How does a binder hold on to a helical surface where exposed tyrosines and aliphatic side chains lie among charged and polar ones? It has to cover the greasy parts closely without stranding the groups that need hydrogen bonds. That is the problem posed by this site on a PucR family transcriptional regulator from the Bacillus cereus group.

The target sequence, possibly a single domain of the protein: FLTLTIDNLRSSPELMHTLRLFIYYNQSYKQTAQQLHRHINTVHYRLKNIEEYTGLDPKQFKDLNILYFSLLLLDNQTKKNDIND

The starting binder, a nanobody: QVQLQESGGGLVQPGGSLRLSCAASGFTSGIQDMGWFRQAPGKEREFVAASLKFVGTTNYADSVKGRFTISTDNAKNTVYLQMNSLNSGDTAVYYCAATLRFLRDPRGEGLWDYWGQGTQVTVSS

Co-folded model of the target and the binder:
């Protein structure tokens, strides 16, 4: 169920990476932009796209936690599917 | 409860190489970051390297950059430290560390939840 929330992001590696950084750095736009080597406006744009694809707003702590747990489940599912990797 | 076991330490000549391993056991599914610290006799424990699992990035102390490489085998819950071009300044006890939290700045030793017992690396003439 939770992995379906972020399935639309799987084809967008840059959005996925931006989301992971935003979670990791506790919703810091500045630190996220620094790690991406991008302008802070790019982070704002990408977070808006993430909301559009998932229906969840990364700026809202409750939604961000749902996204976080969805990524953890996806990572576990990907590990399982990559057994022969 | 996480337990860390280092291996791979030893005596090596200057210019030589050594590979350290650290295997995690117990409740390892919650581990977020793993890293290495070292402590030379009479000195403070200092940061060496960290692997940030969730974001897939690595960090190094300036003194080891370009000579040391941290890597992970997530299937084995193991972190490695490949140490090349060793010199006498690298002689220390090397400690593996792990955390269940996002550190945001892995360089502070007080932010790590679990520590190994250490493995001695000696670079001798």
């Amino acid at each position: 169920f939770l992995t379906l929330t972020i399935d639309n992001l799987r084809s967008s590696p840059e959005l996925m990476h931006t989301l992971r950084l935003f979670i990791y750095y506790n919703q810091s736009y500045k630190q996220t932009a620094q790690q991406l080597h991008r302008h802070i406006n790019t982070v704002h744009y990408r977070l808006k796209n993430i909301e559009e694809y998932t229906g969840l707003d990364p700026k809202q702590f409750k939604d961000l936690n749902i996204l976080y747990f969805s990524l953890l489940l996806l990572d576990n599912q990907t590990k399982k599917n990559d057994i022969n990797d | 409860q996480v337990q860390l076991q280092e291996s791979g330490g030893g005596l090596v000549q200057p210019g030589g190489s050594l590979r350290l391993s650290c295997a995690a056991s117990g409740f390892t599914s919650g581990i977020q970051d793993m890293g290495w610290f070292r402590q030379a006799p009479g000195k403070e424990r200092e940061f060496v390297a960290a692997s940030l699992k969730f974001v897939g990035t690595t960090n190094y102390a300036d003194s080891v950059k370009g000579r040391f490489t941290i890597s992970t085998d997530n299937a084995k819950n193991t972190v490695y430290l490949q140490m090349n071009s060793l010199n006498s300044g690298d002689t220390a006890v090397y400690y593996c560390a792990a955390t269940l939290r996002f550190l945001r700045d892995p360089r502070g030793e007080g932010l790590w939840d679990y520590w190994g017992q250490g493995t001695q690396v000696t670079v001798s003439s």

Nothing here is measured in a lab: the structures are predicted, and a computed interface score decides each outcome. Residues are numbered sequentially along each chain, with no antibody numbering scheme. All edits are to the binder, and each mutant is made from and compared with the working design, the best so far.

At the start, the binder's D33 in CDR1, L52, F54 and V55 in CDR2, and F102 and R104 in CDR3 all contact target Y24.

Q: What does D33I + F54Y + F102V + L103I do across the three CDRs?

A: The modelled interaction gets much weaker, and no reliable pose emerges. Isoleucine cannot make D33's hydrogen bond to target Y24. Tyrosine adds a hydroxyl where F54 lies against target R20, I23, Y24, Y68 and L71, and valine replaces the F102 ring that covers I23, Y24 and Y68. L103 only grazes the target. No single edit can be blamed.

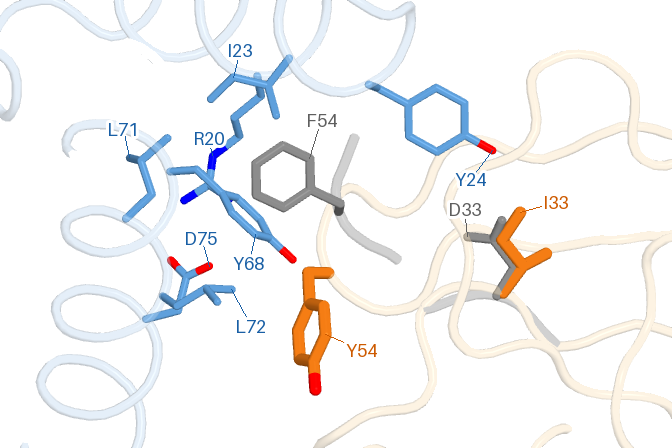
F54Y and D33I near target R20, Y24 and Y68, overlaid on the earlier pose, with old side chains gray, new ones orange and target residues blue. The close-ups each come from a single predicted structure, whose polar contacts are dashed; only those that persist from model to model count as bonds in the text.

Q: What about G30S + Q32N in CDR1, joined by L52R in CDR2 and L111P in CDR3?

A: The modelled interface deteriorates sharply. G30 and L111 have no lasting target contact, and Q32 only brushes target Y68. L52 rests on target Y24, so a charged arginine there is a suspect, though losing a glycine or gaining a proline could also reshape a loop. The mutant cannot be placed reliably enough to tell.

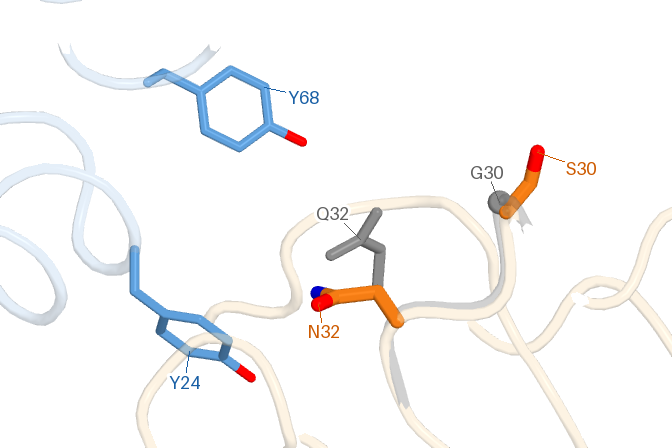
G30S and Q32N with target Y24 and Y68, overlaid on the earlier pose.

Q: How does V55P fare in CDR2?

A: It is far inferior by the score. V55 sits against target R20, L21 and Y24, and the mutant has no dependable pose. Proline is also small and nonpolar, so its restricted backbone and missing amide hydrogen are the likelier trouble.

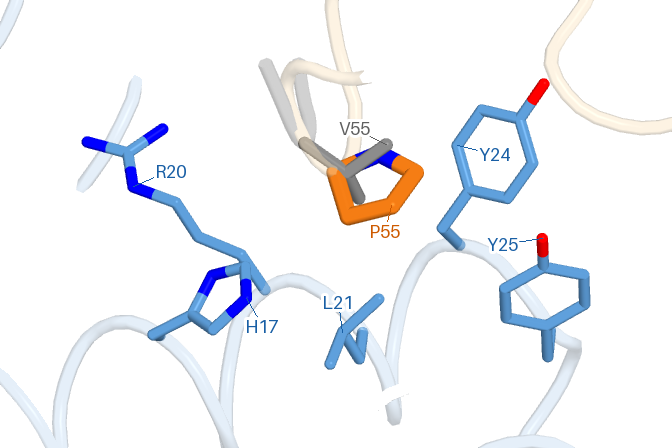
V55P beside target R20, L21 and Y24, overlaid on the earlier pose.

Q: What follows from D33N + L52I + F102Y + R104M, four edits around target Y24?

A: The modelled interaction weakens greatly, leaving the binder's position uncertain. The first three edits look mild, removing a charge, moving a branch and adding a hydroxyl. Methionine, however, cannot reproduce R104's hydrogen bond to the backbone of target Y24, even if it could still lean on target Y25. Their separate costs are unknown.

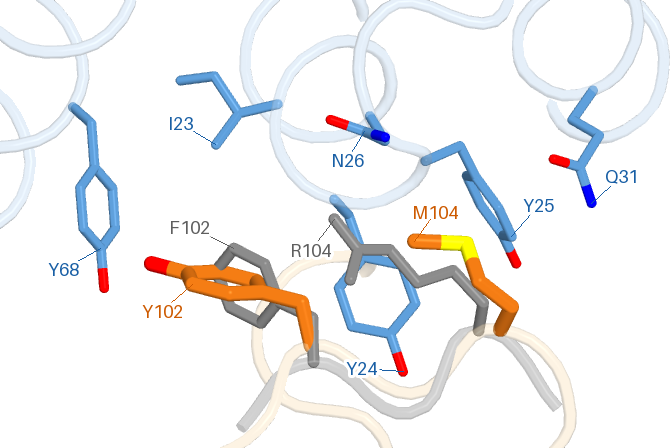
R104M and F102Y near target Y24, Y25 and Y68, overlaid on the earlier pose.

Q: Where does D33Y + V55N + F102W + R104Y lead?

A: To a much poorer modelled interface, with no trustworthy pose. Three large aromatics arrive at positions that already touch target Y24, which may crowd it. Asparagine also puts a polar amide where V55 meets target L21.

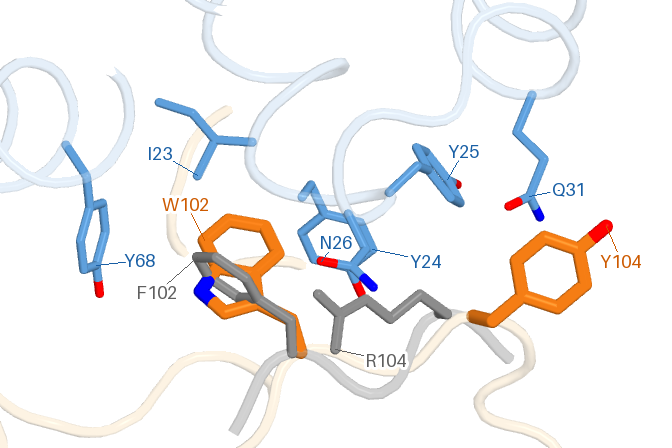
F102W and R104Y near target I23, Y24 and Y25, overlaid on the earlier pose.

Q: What is the effect of V55I + G56D in CDR2 together with F102G + D105R in CDR3?

A: The mutant is far inferior by the score and has no settled pose. Isoleucine adds bulk where V55 meets target R20, L21 and Y24, while glycine strips away the F102 ring. G56 and D105 make no regular target contact, although changing their charge could affect their loops.

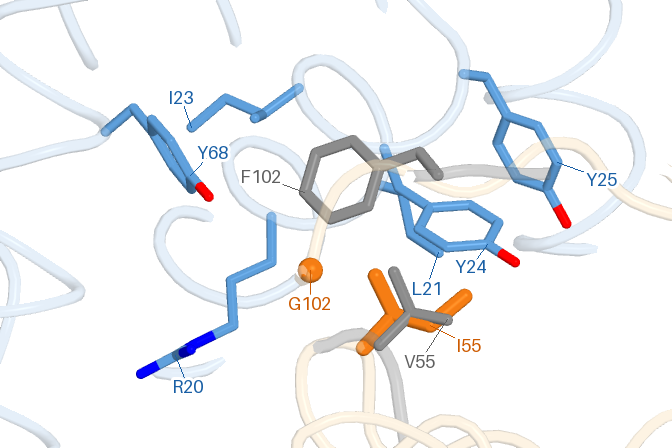
V55I and F102G with target R20, L21, Y24 and Y68.

Q: How does L52F + F54W + F102Y + R104T change the CDR2 and CDR3 surface?

A: The modelled interface deteriorates badly, and the binder finds no clear placement. Three nonpolar side chains touching target Y24 grow at once, perhaps beyond the available room. Threonine is also probably too short to reach the target backbone as R104 does.

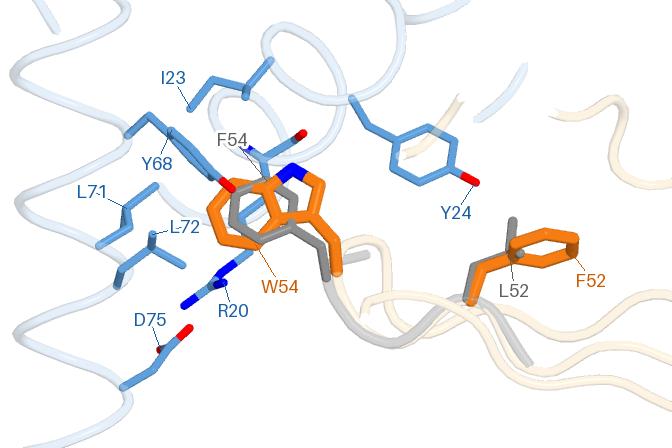
F54W and L52F near target I23, Y24 and L71, overlaid on the earlier pose.

Q: What happens with D33E + F54Y + F102M + L103N?

A: The modelled interaction gets much weaker. Glutamate keeps D33's charge but lengthens its reach, which could spoil the hydrogen bond to target Y24. Position 54 gains a hydroxyl in largely nonpolar surroundings, 102 loses its ring, and the peripheral 103 turns polar. Without a reliable pose, these remain possibilities.

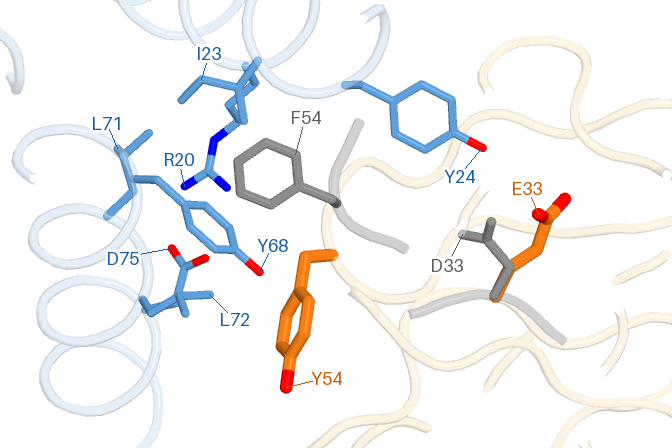
F54Y and D33E near target R20, Y24 and Y68, overlaid on the earlier pose.

Q: What does D33G do by itself in CDR1?

A: It is far inferior by the score, with no dependable pose. Glycine removes the carboxylate that hydrogen-bonds to target Y24 and loosens the backbone. This isolated edit suggests that D33 matters, plausibly by fixing the binder's position against that tyrosine.

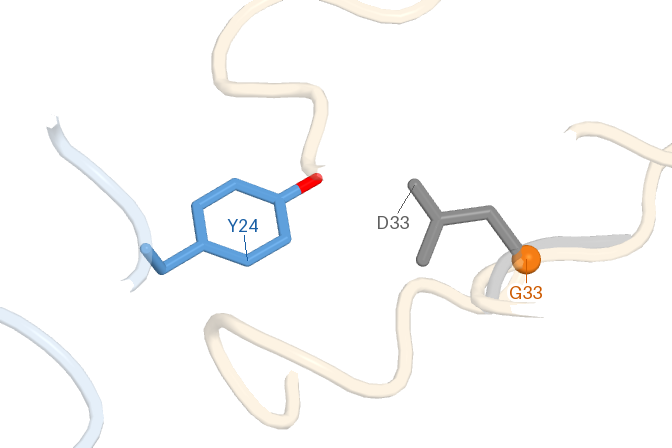
D33G beside target Y24, overlaid on the earlier pose.

Q: How does T99S, at the base of CDR3, fare?

A: The modelled interface improves, and this mutant becomes the working design. Neither threonine nor serine makes steady contact with the target, but the binder's D33 now rests against target Y24 as well as hydrogen-bonding to it. Removing a methyl group may let nearby side chains settle differently, though the contacts do not establish a cause.

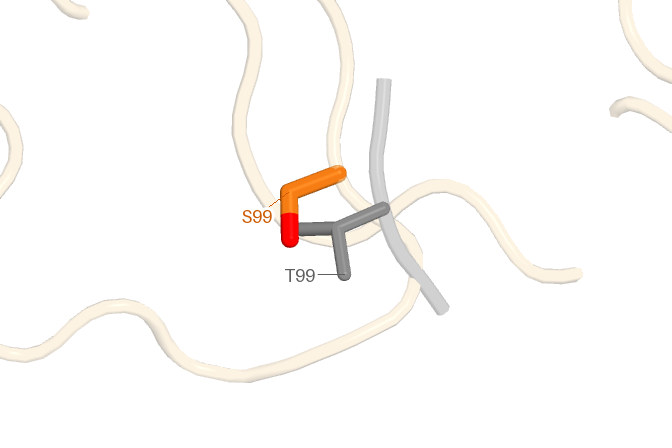
T99S, with no target residue close enough to be drawn.

Q: With S99 in place, what does F102G do in CDR3?

A: The modelled interaction weakens greatly, and no credible pose remains. In the working design, the F102 ring covers target Y24 and Y68. This arrangement appears to depend on that cover, on a backbone less flexible than glycine's, or on both.

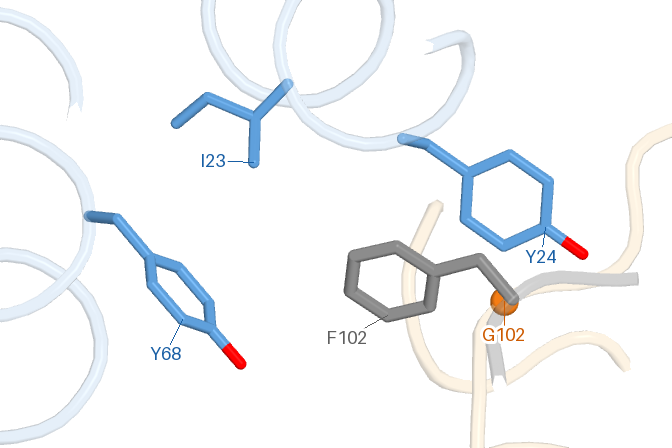
F102G near target I23, Y24 and Y68, overlaid on the earlier pose.

Q: And R104S, in the same loop?

A: The modelled interface deteriorates sharply, leaving the pose unresolved. R104 hydrogen-bonds to the backbone of target Y24 and lies along Y24 and Y25. Serine has neither the reach nor the surface to do that, and apparently nothing else in this design compensates.

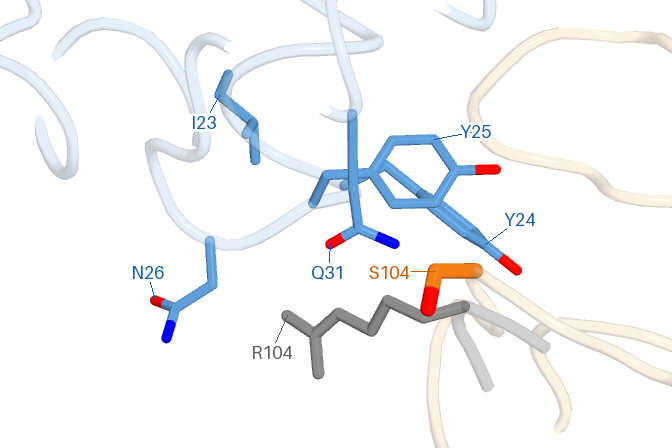
R104S near target Y24, Y25 and N26, overlaid on the earlier pose.

Q: What comes of F102V?

A: It is inferior by the score. Valine still touches target Y24 and Y68, but the binder shifts. F54 gains contact with target L72 and R104 a hydrogen bond to target N26, while both D33 and F54 lose their hold on target Y24. The new contacts do not seem to repay that loss.

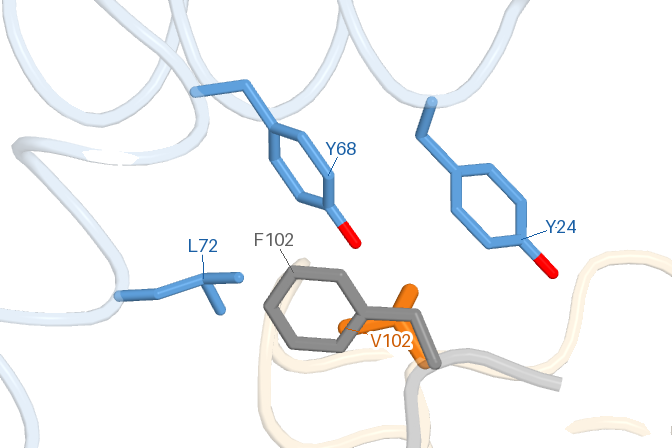
F102V with target Y24, Y68 and L72, the old binder overlaid on the new pose.

Q: What is the result of T57I in CDR2 combined with F102G + R104S + E109A in CDR3?

A: The modelled interaction gets stronger, and all four edits join S99 in the working design. The binder adopts a shifted pose. G102 only grazes target Y24, S104 only grazes target Q31, and position 109 stays out of steady contact. Where T57 brushed target H17, the more hydrophobic I57 rests on target Q35. The binder's unedited I31 now lies against target Y24, and its backbone hydrogen-bonds to target Y68.

F102G and R104S were each very costly alone, so the effects do not simply add. Trimming CDR3 may let CDR1 approach while I57 supports the new pose, but no edit can be credited individually.

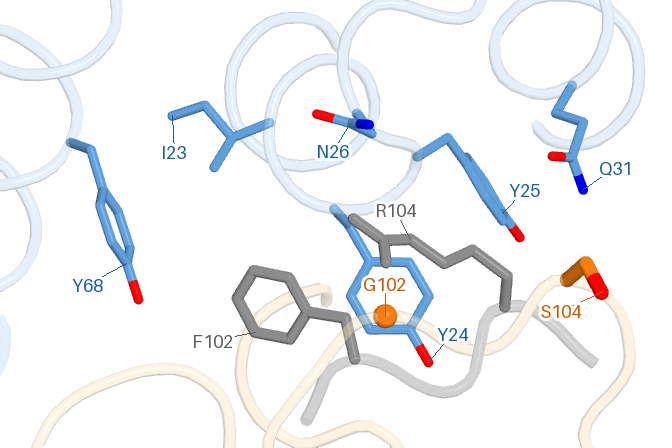
R104S and F102G with target Y24, Y25, Q31 and Y68.

Q: From this working design, what does G102V do?

A: The modelled interface deteriorates greatly. Valine makes fuller contact with target Y24, but the pose moves. The binder's I31 loses its contacts with target Y24 and Y68, and D33 loses its hydrogen bond to Y24. A new hydrogen bond from the backbone of binder S29 to target K79 does not make up for them. Both times valine is introduced alone at 102, D33's bond goes, suggesting that its branched shape suits neither arrangement.

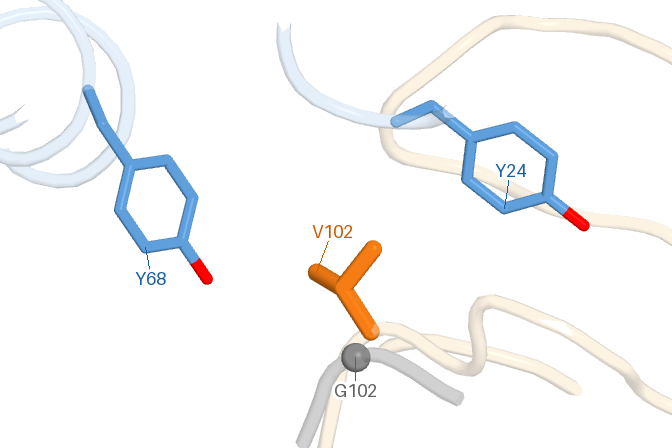
G102V with target Y24 and Y68, the old binder overlaid on the new pose.

Q: How does V55P fare in the present background?

A: It is far inferior by the score here too. Proline keeps valine's contacts with target R20, L21 and Y24, and the backbone of binder S104 gains a hydrogen bond to Y24. Yet the binder shifts, losing I31's contacts with target Y24 and Y68 and D33's hydrogen bond. A change in CDR2 geometry probably carries through to CDR1.

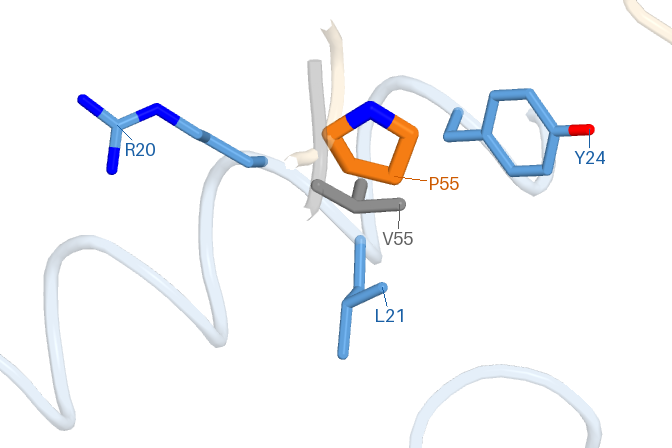
V55P against target R20, L21 and Y24.

Q: What does L52F + F54Y in CDR2 do alongside G102A + S104A in CDR3?

A: The modelled interaction gets much weaker, with no reliable placement. L52 and F54 both touch target Y24, and enlarging them may disturb the fit. The alanines replace residues at the fringe of the interface, but added bulk at 102 could matter as well.

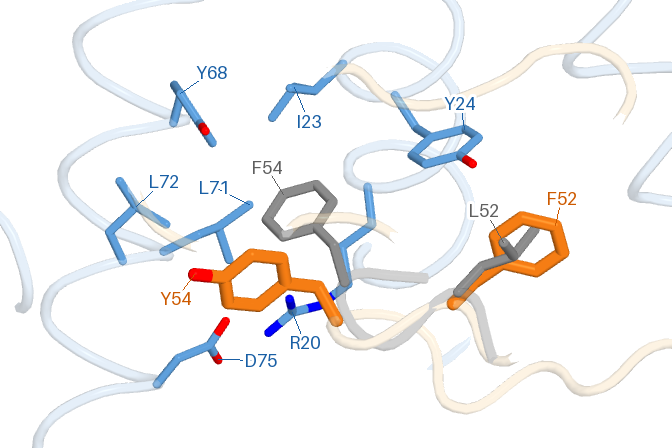
F54Y and L52F near target R20, Y24 and Y68, overlaid on the earlier pose.

Q: What is the effect of D33S + L52R + I57T + S104D?

A: The modelled interface deteriorates severely, and the pose is undefined. Serine shortens the side chain that bonds to target Y24, arginine puts charge where L52 covers that ring, and threonine reduces the nonpolar surface facing target Q35. Aspartate adds charge near target Q31. The causes cannot be separated.

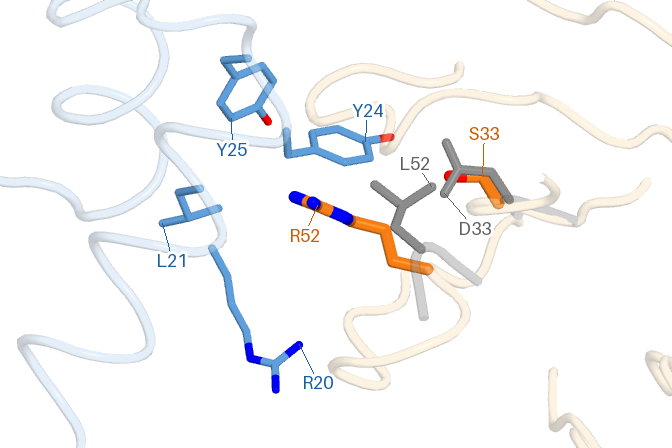
L52R and D33S near target L21, Y24 and Y25, overlaid on the earlier pose.

The best design overall carries T57I + T99S + F102G + R104S + E109A: QVQLQESGGGLVQPGGSLRLSCAASGFTSGIQDMGWFRQAPGKEREFVAASLKFVGITNYADSVKGRFTISTDNAKNTVYLQMNSLNSGDTAVYYCAASLRGLSDPRGAGLWDYWGQGTQVTVSS

It is far superior to the start by the score, although its predicted interface is only moderately confident.

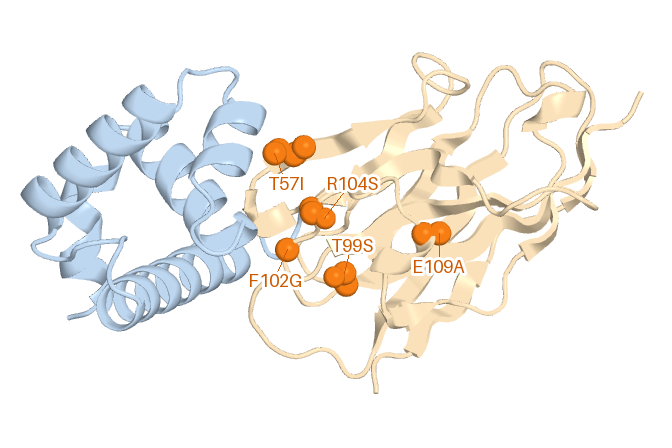
The final complex, with the target pale blue, the binder pale orange and side chains that differ from the start as orange spheres.

For this target, the predictions favor a binder that surrounds Y24. Aspartate at binder position 33 supplies a hydrogen bond, nonpolar I31, L52, F54 and V55 cover the tyrosine, and the backbone of L103 adds another bond. F54 also spans target R20, I23 and Y68 and bonds to R20 through its backbone, while V55 reaches target R20 and L21. Further out, the backbone of binder I31 bonds to target Y68, I57 rests on target Q35, and framework N74 bonds to target D85. Binder K53 lies near target K79, a possible repulsion that no mutant examines.

The predictions also favor serine over threonine at 99, and treating 102 and 104 as dependent on the pose: phenylalanine and arginine suit the original arrangement, while glycine and serine are favored only together with I57 and A109. They argue against glycine at 33, proline at 55 and valine at 102. Larger or more polar residues at 52 and 54 also look unpromising, though they are tried only in combinations. New contacts are not favored when they come at the cost of D33's hydrogen bond to target Y24.